Mutating a minibinder against a Xanthomonadaceae N-acetyltransferase domain-containing protein

The target is an N-acetyltransferase domain-containing protein from Xanthomonadaceae.

Target sequence: MKMQLVTRATAIRGAVDLALRPEQPADIAWLQALYASTRSDELAPVPWPEASKRAFLQQQFALQRAHYQQHFEGGDFLIVQAKDLRIGRLYLHRAATQHTLVDISLLPDWRGQGIGSQLLAYAQAMAREAGCGLSLHVLHSNPAAQRLYVRHGFVTGMSNQTHLQMHWHFPEHRS

Starting binder sequence: DEDGYERVFRIFMADAEFESEEEAKEKLRKQFPAAIEDLDEEEKEEFEEEFQAMEEEIEEYFDENLRKYRR

Modelled complex:
């Protein structure tokens, strides 16, 4: 399969039919809400007004976004859609020696339906086509994502206080 | 309470990458003003105590990690 940068919608068939498209400036407010949805359960017990929680998460999104743009320039920053609804994001940095899965996130109502597996398989297929492996960092506090990655053949690497590094390489085939 | 502020600090540390103690403290000082704007006086005083604890944790993190984790 030919490797190409994602410049327009790409279809993924599976448990749910998905489309991937590049993010655009108009998506940023939606991406902020998606980010907030990944942190809201963790922040819920904090005894702050909801406005304070929203302001904190807005600033945290900006910090994360700056980090991604600084460290993964030129990456595929994709919106995941189902039937024209935005449901998540997939950020993949493709480099000749090693691909990095930068971020994979879904809105709460779209989790637990095999969509994460479809997106991960897409990223693994891109790395396989390029002839390299795929790496990622996952929060220690996100055991569901860690289990997903283990099920897809990722193995653990180095960790720090907040993140665990994981690595995958395609099986070699000559048939 | 204290568990709540630990959650806030973990989120802060998880979503940022810092090259130095000074950068981490600078970003910490900039990150919270809008979030705490709606807190009452007692809540702001509690936050200030927790903020000092967060700065101390950053100092300890970088003191230890200059030798082990960041190069």
């Amino acid at each position: 399969m030919k490797m190409q940068l994602v410049t327009r919608a790409t279809a993924i068939r599976g448990a749910v039919d998905l489309a991937l498209r590049p993010e655009q400036p108009a998506d940023i407010a939606w991406l902020q809400a998606l980010y907030a949805s990944t942190r809201s359960d963790e922040l819920a017990p904090v005894p702050w007004p909801e406005a304070s929680k929203r302001a904190f998460l807005q600033q945290q999104f900006a910090l994360q976004r700056a980090h991604y743009q600084q460290h993964f320039e030129g990456g595929d920053f994709l919106i995941v859609q189902a039937k024209d609804l935005r449901i998540g994001r997939l950020y993949l940095h493709r480099a000749a020696t090693q691909h990095t899965l930068v971020d994979i996130s879904l809105l709460p109502d779209w989790r637990g339906q095999g969509i994460g597996s479809q997106l991960l398989a897409y990223a693994q297929a891109m790395a396989r086509e390029a002839g390299c492996g795929l790496s990622l960092h996952v929060l220690h506090s996100n055991p569901a994502a860690q289990r997903l990655y283990v099920r897809h053949g990722f193995v653990t690497g180095m960790s720090n206080q907040t993140h665990l590094q994981m690595h995958w390489h395609f099986p070699e085939h000559r048939s | 309470d204290e568990d709540g502020y630990e959650r806030v600090f973990r989120i802060f540390m998880a979503d940022a990458e810092f090259e130095s103690e000074e950068e981490a403290k600078e970003k910490l000082r900039k990150q919270f003003p809008a979030a705490i704007e709606d807190l009452d006086e007692e809540e702001k005083e509690e936050f200030e105590e927790e903020f000092q604890a967060m700065e101390e944790e950053i100092e300890e993190y970088f003191d230890e990690n200059l030798r082990k984790y960041r190069r």

All structures and binding changes here are computed, not measured, and each outcome reflects how a prediction rates that variant's interface.

Trial 1. What does Met13Asn do to the starting design, the first incumbent? Prediction: Affinity falls sharply. Met13, in the binder's first helix, only grazes target Thr162, yet with Asn the binder cannot be placed reliably. So slight a contact does not explain the loss; methionine may support the binder's own fold.

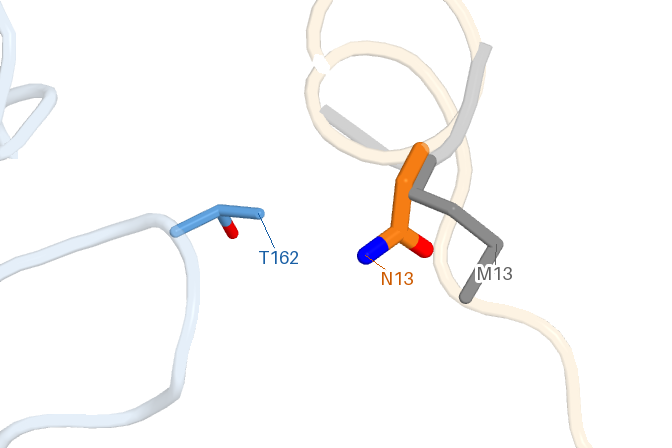
Met13Asn beside target Thr162, with the old side chain gray, the new one orange and target residues blue. Each close-up shows one of several predicted models, with close polar atoms joined by dashes; only those that persist from model to model count as bonds in the text.

Trial 2. How does Phe12Glu+Asp15Asn fare? Prediction: It is a much weaker binder, with no dependable placement. In the first helix, Asp15 hydrogen-bonds to target Tyr35 and Gln60 and forms a salt bridge with Arg39, while Phe12 brushes target Phe56, Gln60 and Leu63. Removing the salt bridge's negative charge or putting a charge near hydrophobic residues could each be responsible.

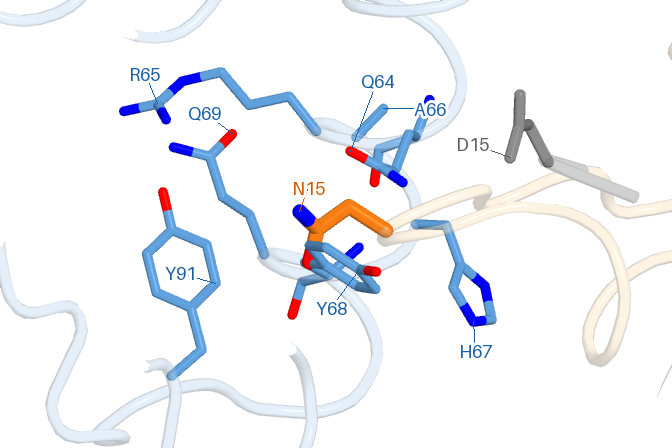
Asp15Asn, overlaid on the earlier design's pose, with target residues including Gln64, His67 and Tyr68.

Trial 3. What follows from Gly4Ser+Tyr5Ala, early in the first helix? Prediction: Affinity holds about level. Ser4 rests against target Val46, which glycine hardly reaches, while Ala5 gives up tyrosine's contact with target Trp48. Binder Asp15 also gains a hydrogen bond to target Gln64. The tyrosine may be dispensable, or the gains may offset its loss. The incumbent stays.

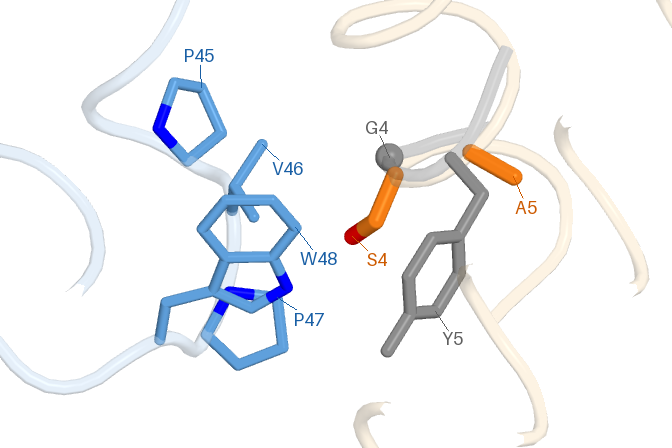
Gly4Ser+Tyr5Ala with target Pro45, Val46, Pro47 and Trp48.

Trial 4. What is the effect of Phe12Thr+Leu39Ala? Prediction: It is strongly negative, and the binding geometry becomes uncertain. Binder Phe12 lies at the edge of target Phe56 and Leu63, and binder Leu39, in a loop, leans on target Pro49. Both mutations remove hydrophobic bulk, and this trial cannot separate their effects.

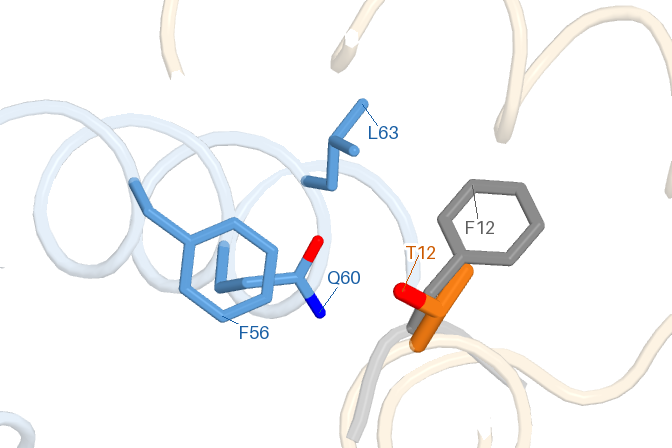
Phe12Thr with target Phe56, Gln60 and Leu63.

Trial 5. Does Asp1Ser+Leu39Val change anything? Prediction: The effect is roughly neutral, so neither mutation is kept. At the binder's N-terminus, Ser1 skims target Pro47 just as aspartate does. Val39 preserves leucine's contact with target Pro49, suggesting that a smaller branched hydrophobe is enough there.

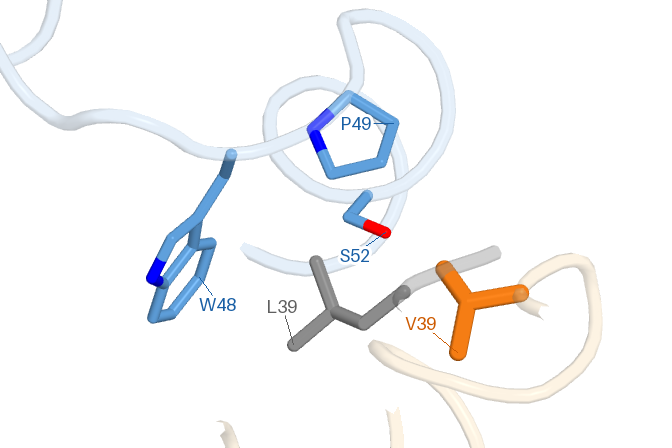
Leu39Val with target Trp48, Pro49 and Ser52.

Trial 6. What happens with Arg10Met, in the first helix? Prediction: Affinity is essentially unchanged. Arginine's salt bridge with target Glu42 gives way to methionine lying against target Gln161 and Thr162, and binder Arg7 loses its hydrogen bond to the Glu42 backbone. The new packing may compensate for these losses. The incumbent remains.

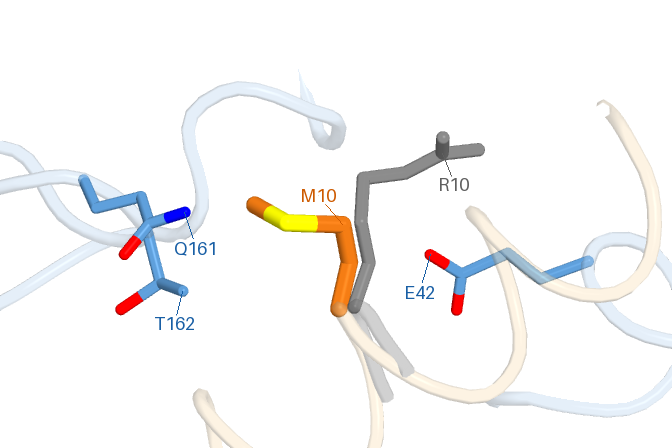
Arg10Met with target Glu42, Gln161 and Thr162.

Trial 7. How does Ile11His compare with the incumbent? Prediction: It hurts greatly. From the first helix, Ile11 nestles among target Arg39, Glu42, Leu43, Phe56 and Gln60, and its backbone hydrogen-bonds to Gln60. With histidine, no convincing complex emerges. A flat, polar ring probably fits poorly in this partly hydrophobic hollow.

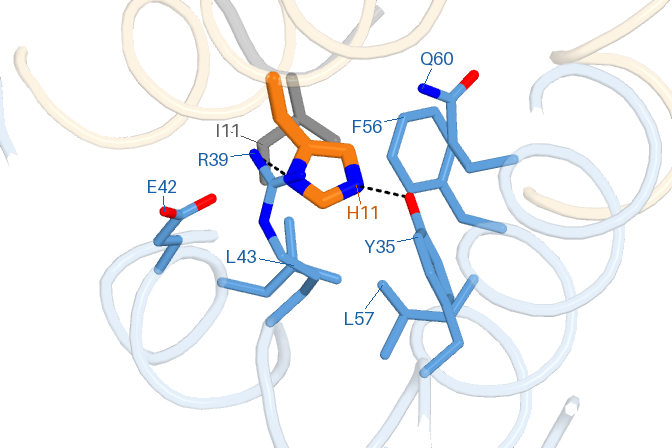
Ile11His with target residues including Arg39, Leu43, Phe56 and Gln60.

Trial 8. What comes of Glu17Asp+Leu39Val, both in binder loops? Prediction: Binding is about the same, and the pair is not adopted. Asp17 still meets target His67, so the shorter acid seems adequate. Val39 this time only grazes target Pro49 and Ser52, while binder Phe47 gains contact with both, perhaps filling in.

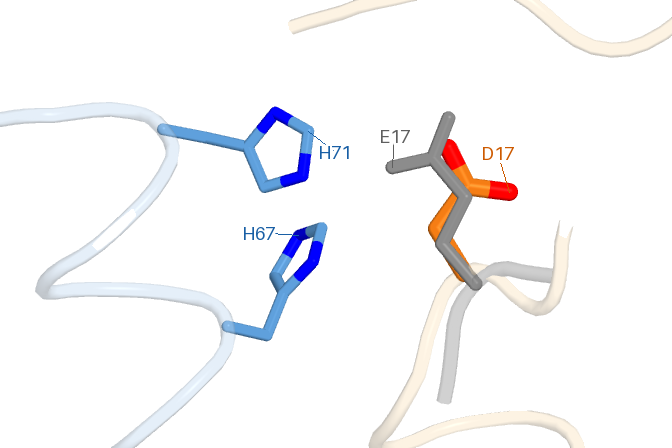
Glu17Asp with target His67 and His71.

Trial 9. What does Ala14Ser do in the first helix? Prediction: Affinity rises sharply. Alanine sits loosely near target Arg39, Leu139, Thr162 and His163, whereas serine hydrogen-bonds to Arg39 and settles against Thr162. Nearby, binder Asp15 adds a hydrogen bond to target Gln64, and the Phe12 backbone adds one to Gln60. A small hydroxyl appears to complete a polar network without crowding it. This variant becomes the incumbent.

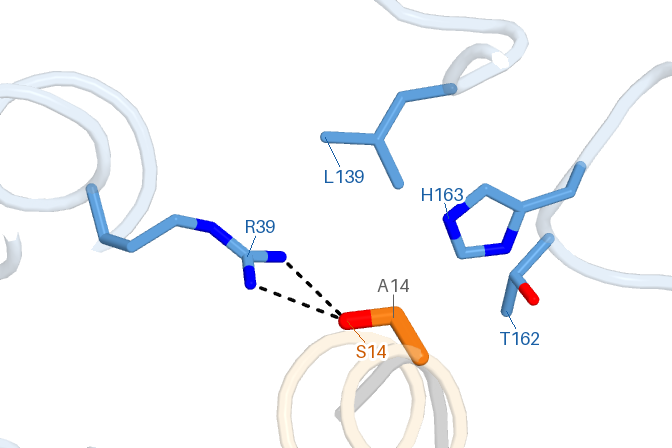
Ala14Ser with target Arg39, Leu139, Thr162 and His163.

Trial 10. How does the new incumbent respond to Arg7Ala? Prediction: The effect is large and negative. Arg7 reaches from the first helix to hydrogen-bond with the backbone of target Glu42 and lies along Pro45 and Val46. Alanine retains only a faint touch on Glu42, apparently too short to hold this target loop.

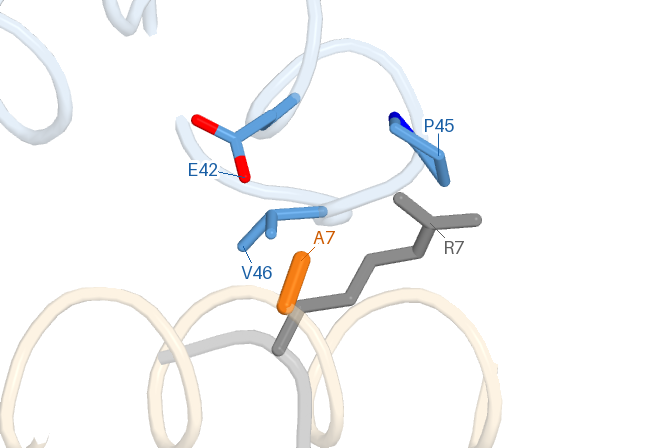
Arg7Ala with target Glu42, Pro45 and Val46.

Trial 11. Does Ala16Val+Gln31Thr help or hurt? Prediction: It hurts. In a binder loop, Val16 adds target Gln64 to alanine's contacts with Leu63 and His67. In the second helix, Thr31 still meets target Phe56 and Gln59 but lacks glutamine's hydrogen bond to Gln60. The binder's Phe12 backbone also loses its bond to Gln60. Weaker anchoring there is a plausible cause, though neither mutation is tested alone.

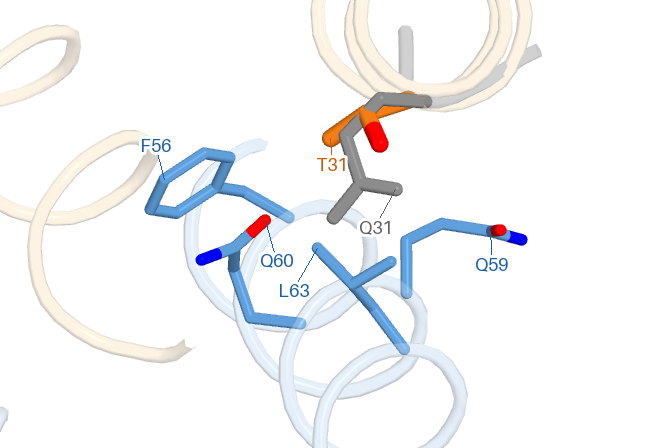
Gln31Thr with target Phe56, Gln59, Gln60 and Leu63.

Trial 12. What about Phe12Asn? Prediction: The variant is a far weaker binder and finds no reliable position. In the incumbent, Phe12 touches target Leu63 and hydrogen-bonds to Gln60 through its backbone. Asparagine alone reproduces the losses seen with the pairs containing Glu12 and Thr12, suggesting that a large hydrophobe is needed, possibly for the binder's core as well as the interface.

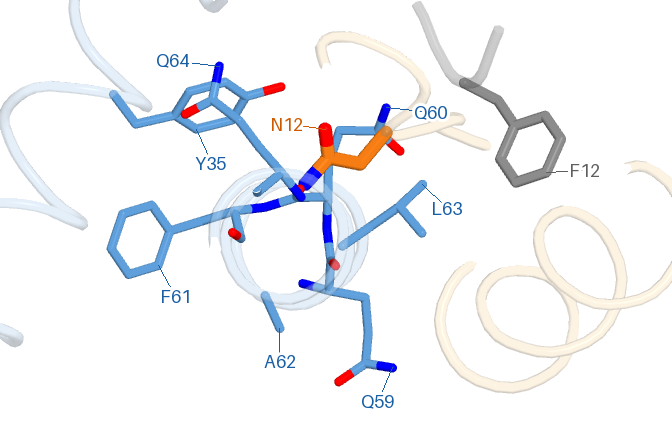
Phe12Asn, overlaid on the earlier design's pose, with target residues including Gln60, Leu63 and Gln64.

Trial 13. Which way does Tyr5Trp move binding? Prediction: Affinity falls. Binder Tyr5 both touches and hydrogen-bonds to target Trp48; tryptophan keeps only the touch, and binder Glu17 loses contact with target His67. Since alanine is tolerated here alongside Gly4Ser, awkward bulk seems a likelier cause than the missing bond.

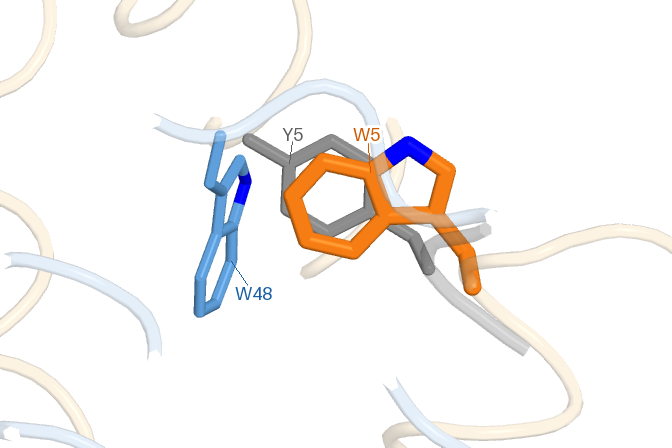
Tyr5Trp with target Trp48.

Trial 14. What is the result of Phe32Met, in the second helix? Prediction: It hurts badly. Phe32 lies against target Trp48 and Phe56, whereas methionine makes no lasting target contact, and binder Ala35 also loses touch with Phe56. A rigid aromatic ring probably organizes this patch better than a flexible chain.

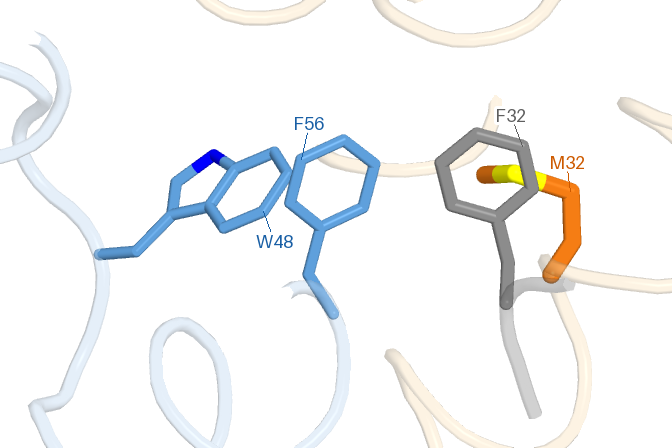
Phe32Met with target Trp48 and Phe56.

Trial 15. How does Ser14Asp+Asp15Leu turn out? Prediction: Affinity drops steeply, and the binder's placement becomes unreliable. In the incumbent, Ser14 hydrogen-bonds to target Arg39, while Asp15 pairs with that arginine and bonds to target Tyr35, Gln60 and Gln64. Leucine's side chain can make none of those bonds, and an acid one position earlier seemingly cannot substitute. Either mutation could contribute.

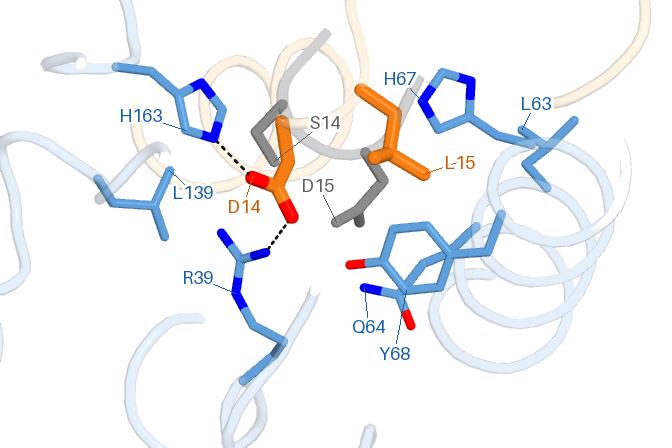
Ser14Asp+Asp15Leu with target residues including Arg39, Gln64 and His163.

Trial 16. What does Arg7Phe do? Prediction: It gives a much weaker binder. Phenylalanine keeps arginine's contacts with target Pro45 and Val46 but cannot hydrogen-bond to the Glu42 backbone, and binder Tyr5 parts from target Trp48. Taken with Arg7Ala, this suggests that bulk alone is insufficient and that arginine's polar, charged tip matters.

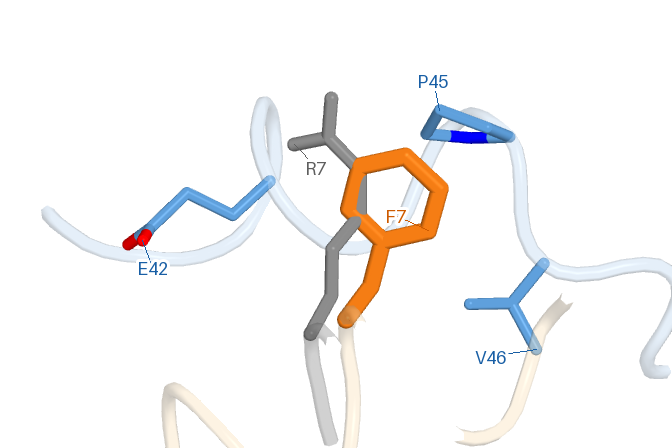
Arg7Phe with target Glu42, Pro45 and Val46.

Trial 17. What is the effect of Ala35Leu+Lys68Trp? Prediction: It is positive. In the second helix, Leu35 keeps alanine's contacts with target Trp48 and Phe56 and its backbone bond to Ser52, and adds Ala55. Near the binder's C-terminus, Lys68 has no steady partner, but Trp68 spreads over target His137, Met158, Ser159, Asn160, His163 and Gln165. Binder Tyr5 loses its hold on Trp48. Both mutations plausibly bury more surface, so neither gets sole credit. This variant becomes the incumbent.

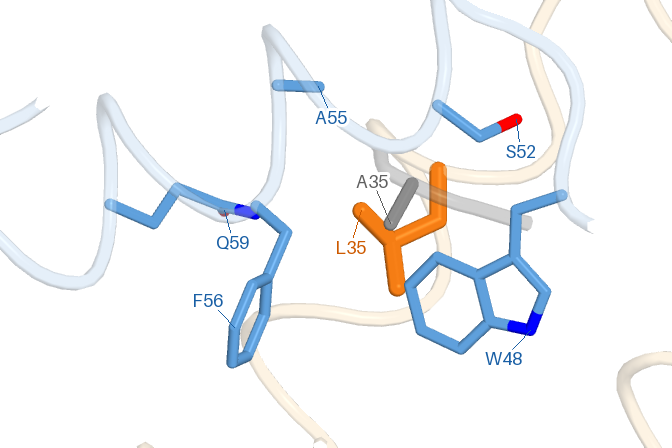
Ala35Leu with target Trp48, Ser52, Ala55, Phe56 and Gln59.

Trial 18. How does Glu17Arg+Ala34Leu fare? Prediction: Affinity declines. Arg17 extends from its loop beyond glutamate's partner, target His67, to His137 and His163. In the second helix, Leu34 rests on target Gln59, which alanine hardly reaches. However, hydrogen bonds from binder Asp15 to target Gln64 and from the binder Gln31 backbone to Gln59 disappear. The added bulk or reversed charge may disturb the existing fit, and the incumbent stays.

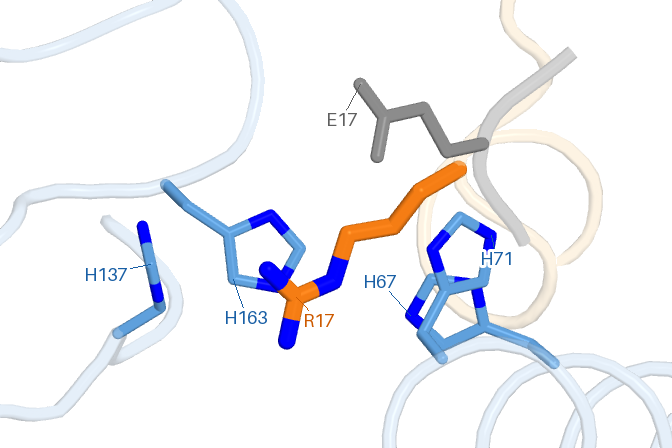
Glu17Arg with target His67, His71, His137 and His163.

The best design overall carries Ala14Ser+Ala35Leu+Lys68Trp and is expected to be a much stronger binder than the start, with a confidently modelled interface.

Final binder sequence: DEDGYERVFRIFMSDAEFESEEEAKEKLRKQFPALIEDLDEEEKEEFEEEFQAMEEEIEEYFDENLRWYRR

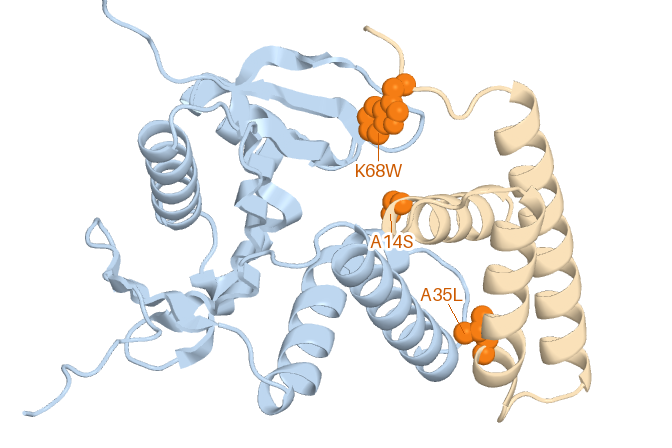
The final complex, with the target pale blue, the binder pale orange and side chains that differ from the start as orange spheres.

What does this target want from a binder? The predictions favor a first helix that combines hydrophobic fit with well-placed polar groups. Binder Ile11 supplies a branched hydrophobe beside target Leu43 and Phe56, Val8 covers Val46 and Trp48, and Phe12 offers a large nonpolar ring near Leu63. Binder Arg7 provides a long hydrogen-bond donor for the target Glu42 backbone. Around target Arg39, the favored arrangement is a small hydroxyl at binder position 14 and an acid at 15, which also bonds to target Tyr35, Gln60 and Gln64.

In the second helix, the predictions favor Gln31 for reaching target Gln60, and Phe32 even though its direct contacts do not persist in the final model. Binder Leu35 on the target's Trp48 and Phe56 patch and binder Trp68 on the surface around Met158 and His163 are favored as a pair. Binder positions 1, 4, 10 and 39 appear to tolerate some change.

The predictions argue against polar replacements at binder positions 11, 12 and 13, alanine or phenylalanine at 7, tryptophan at 5 and methionine at 32. Removing the acid at 15 also looks risky, though it is only tried alongside other mutations. Extra contacts do not reliably raise predicted affinity, especially when existing hydrogen bonds are lost with them.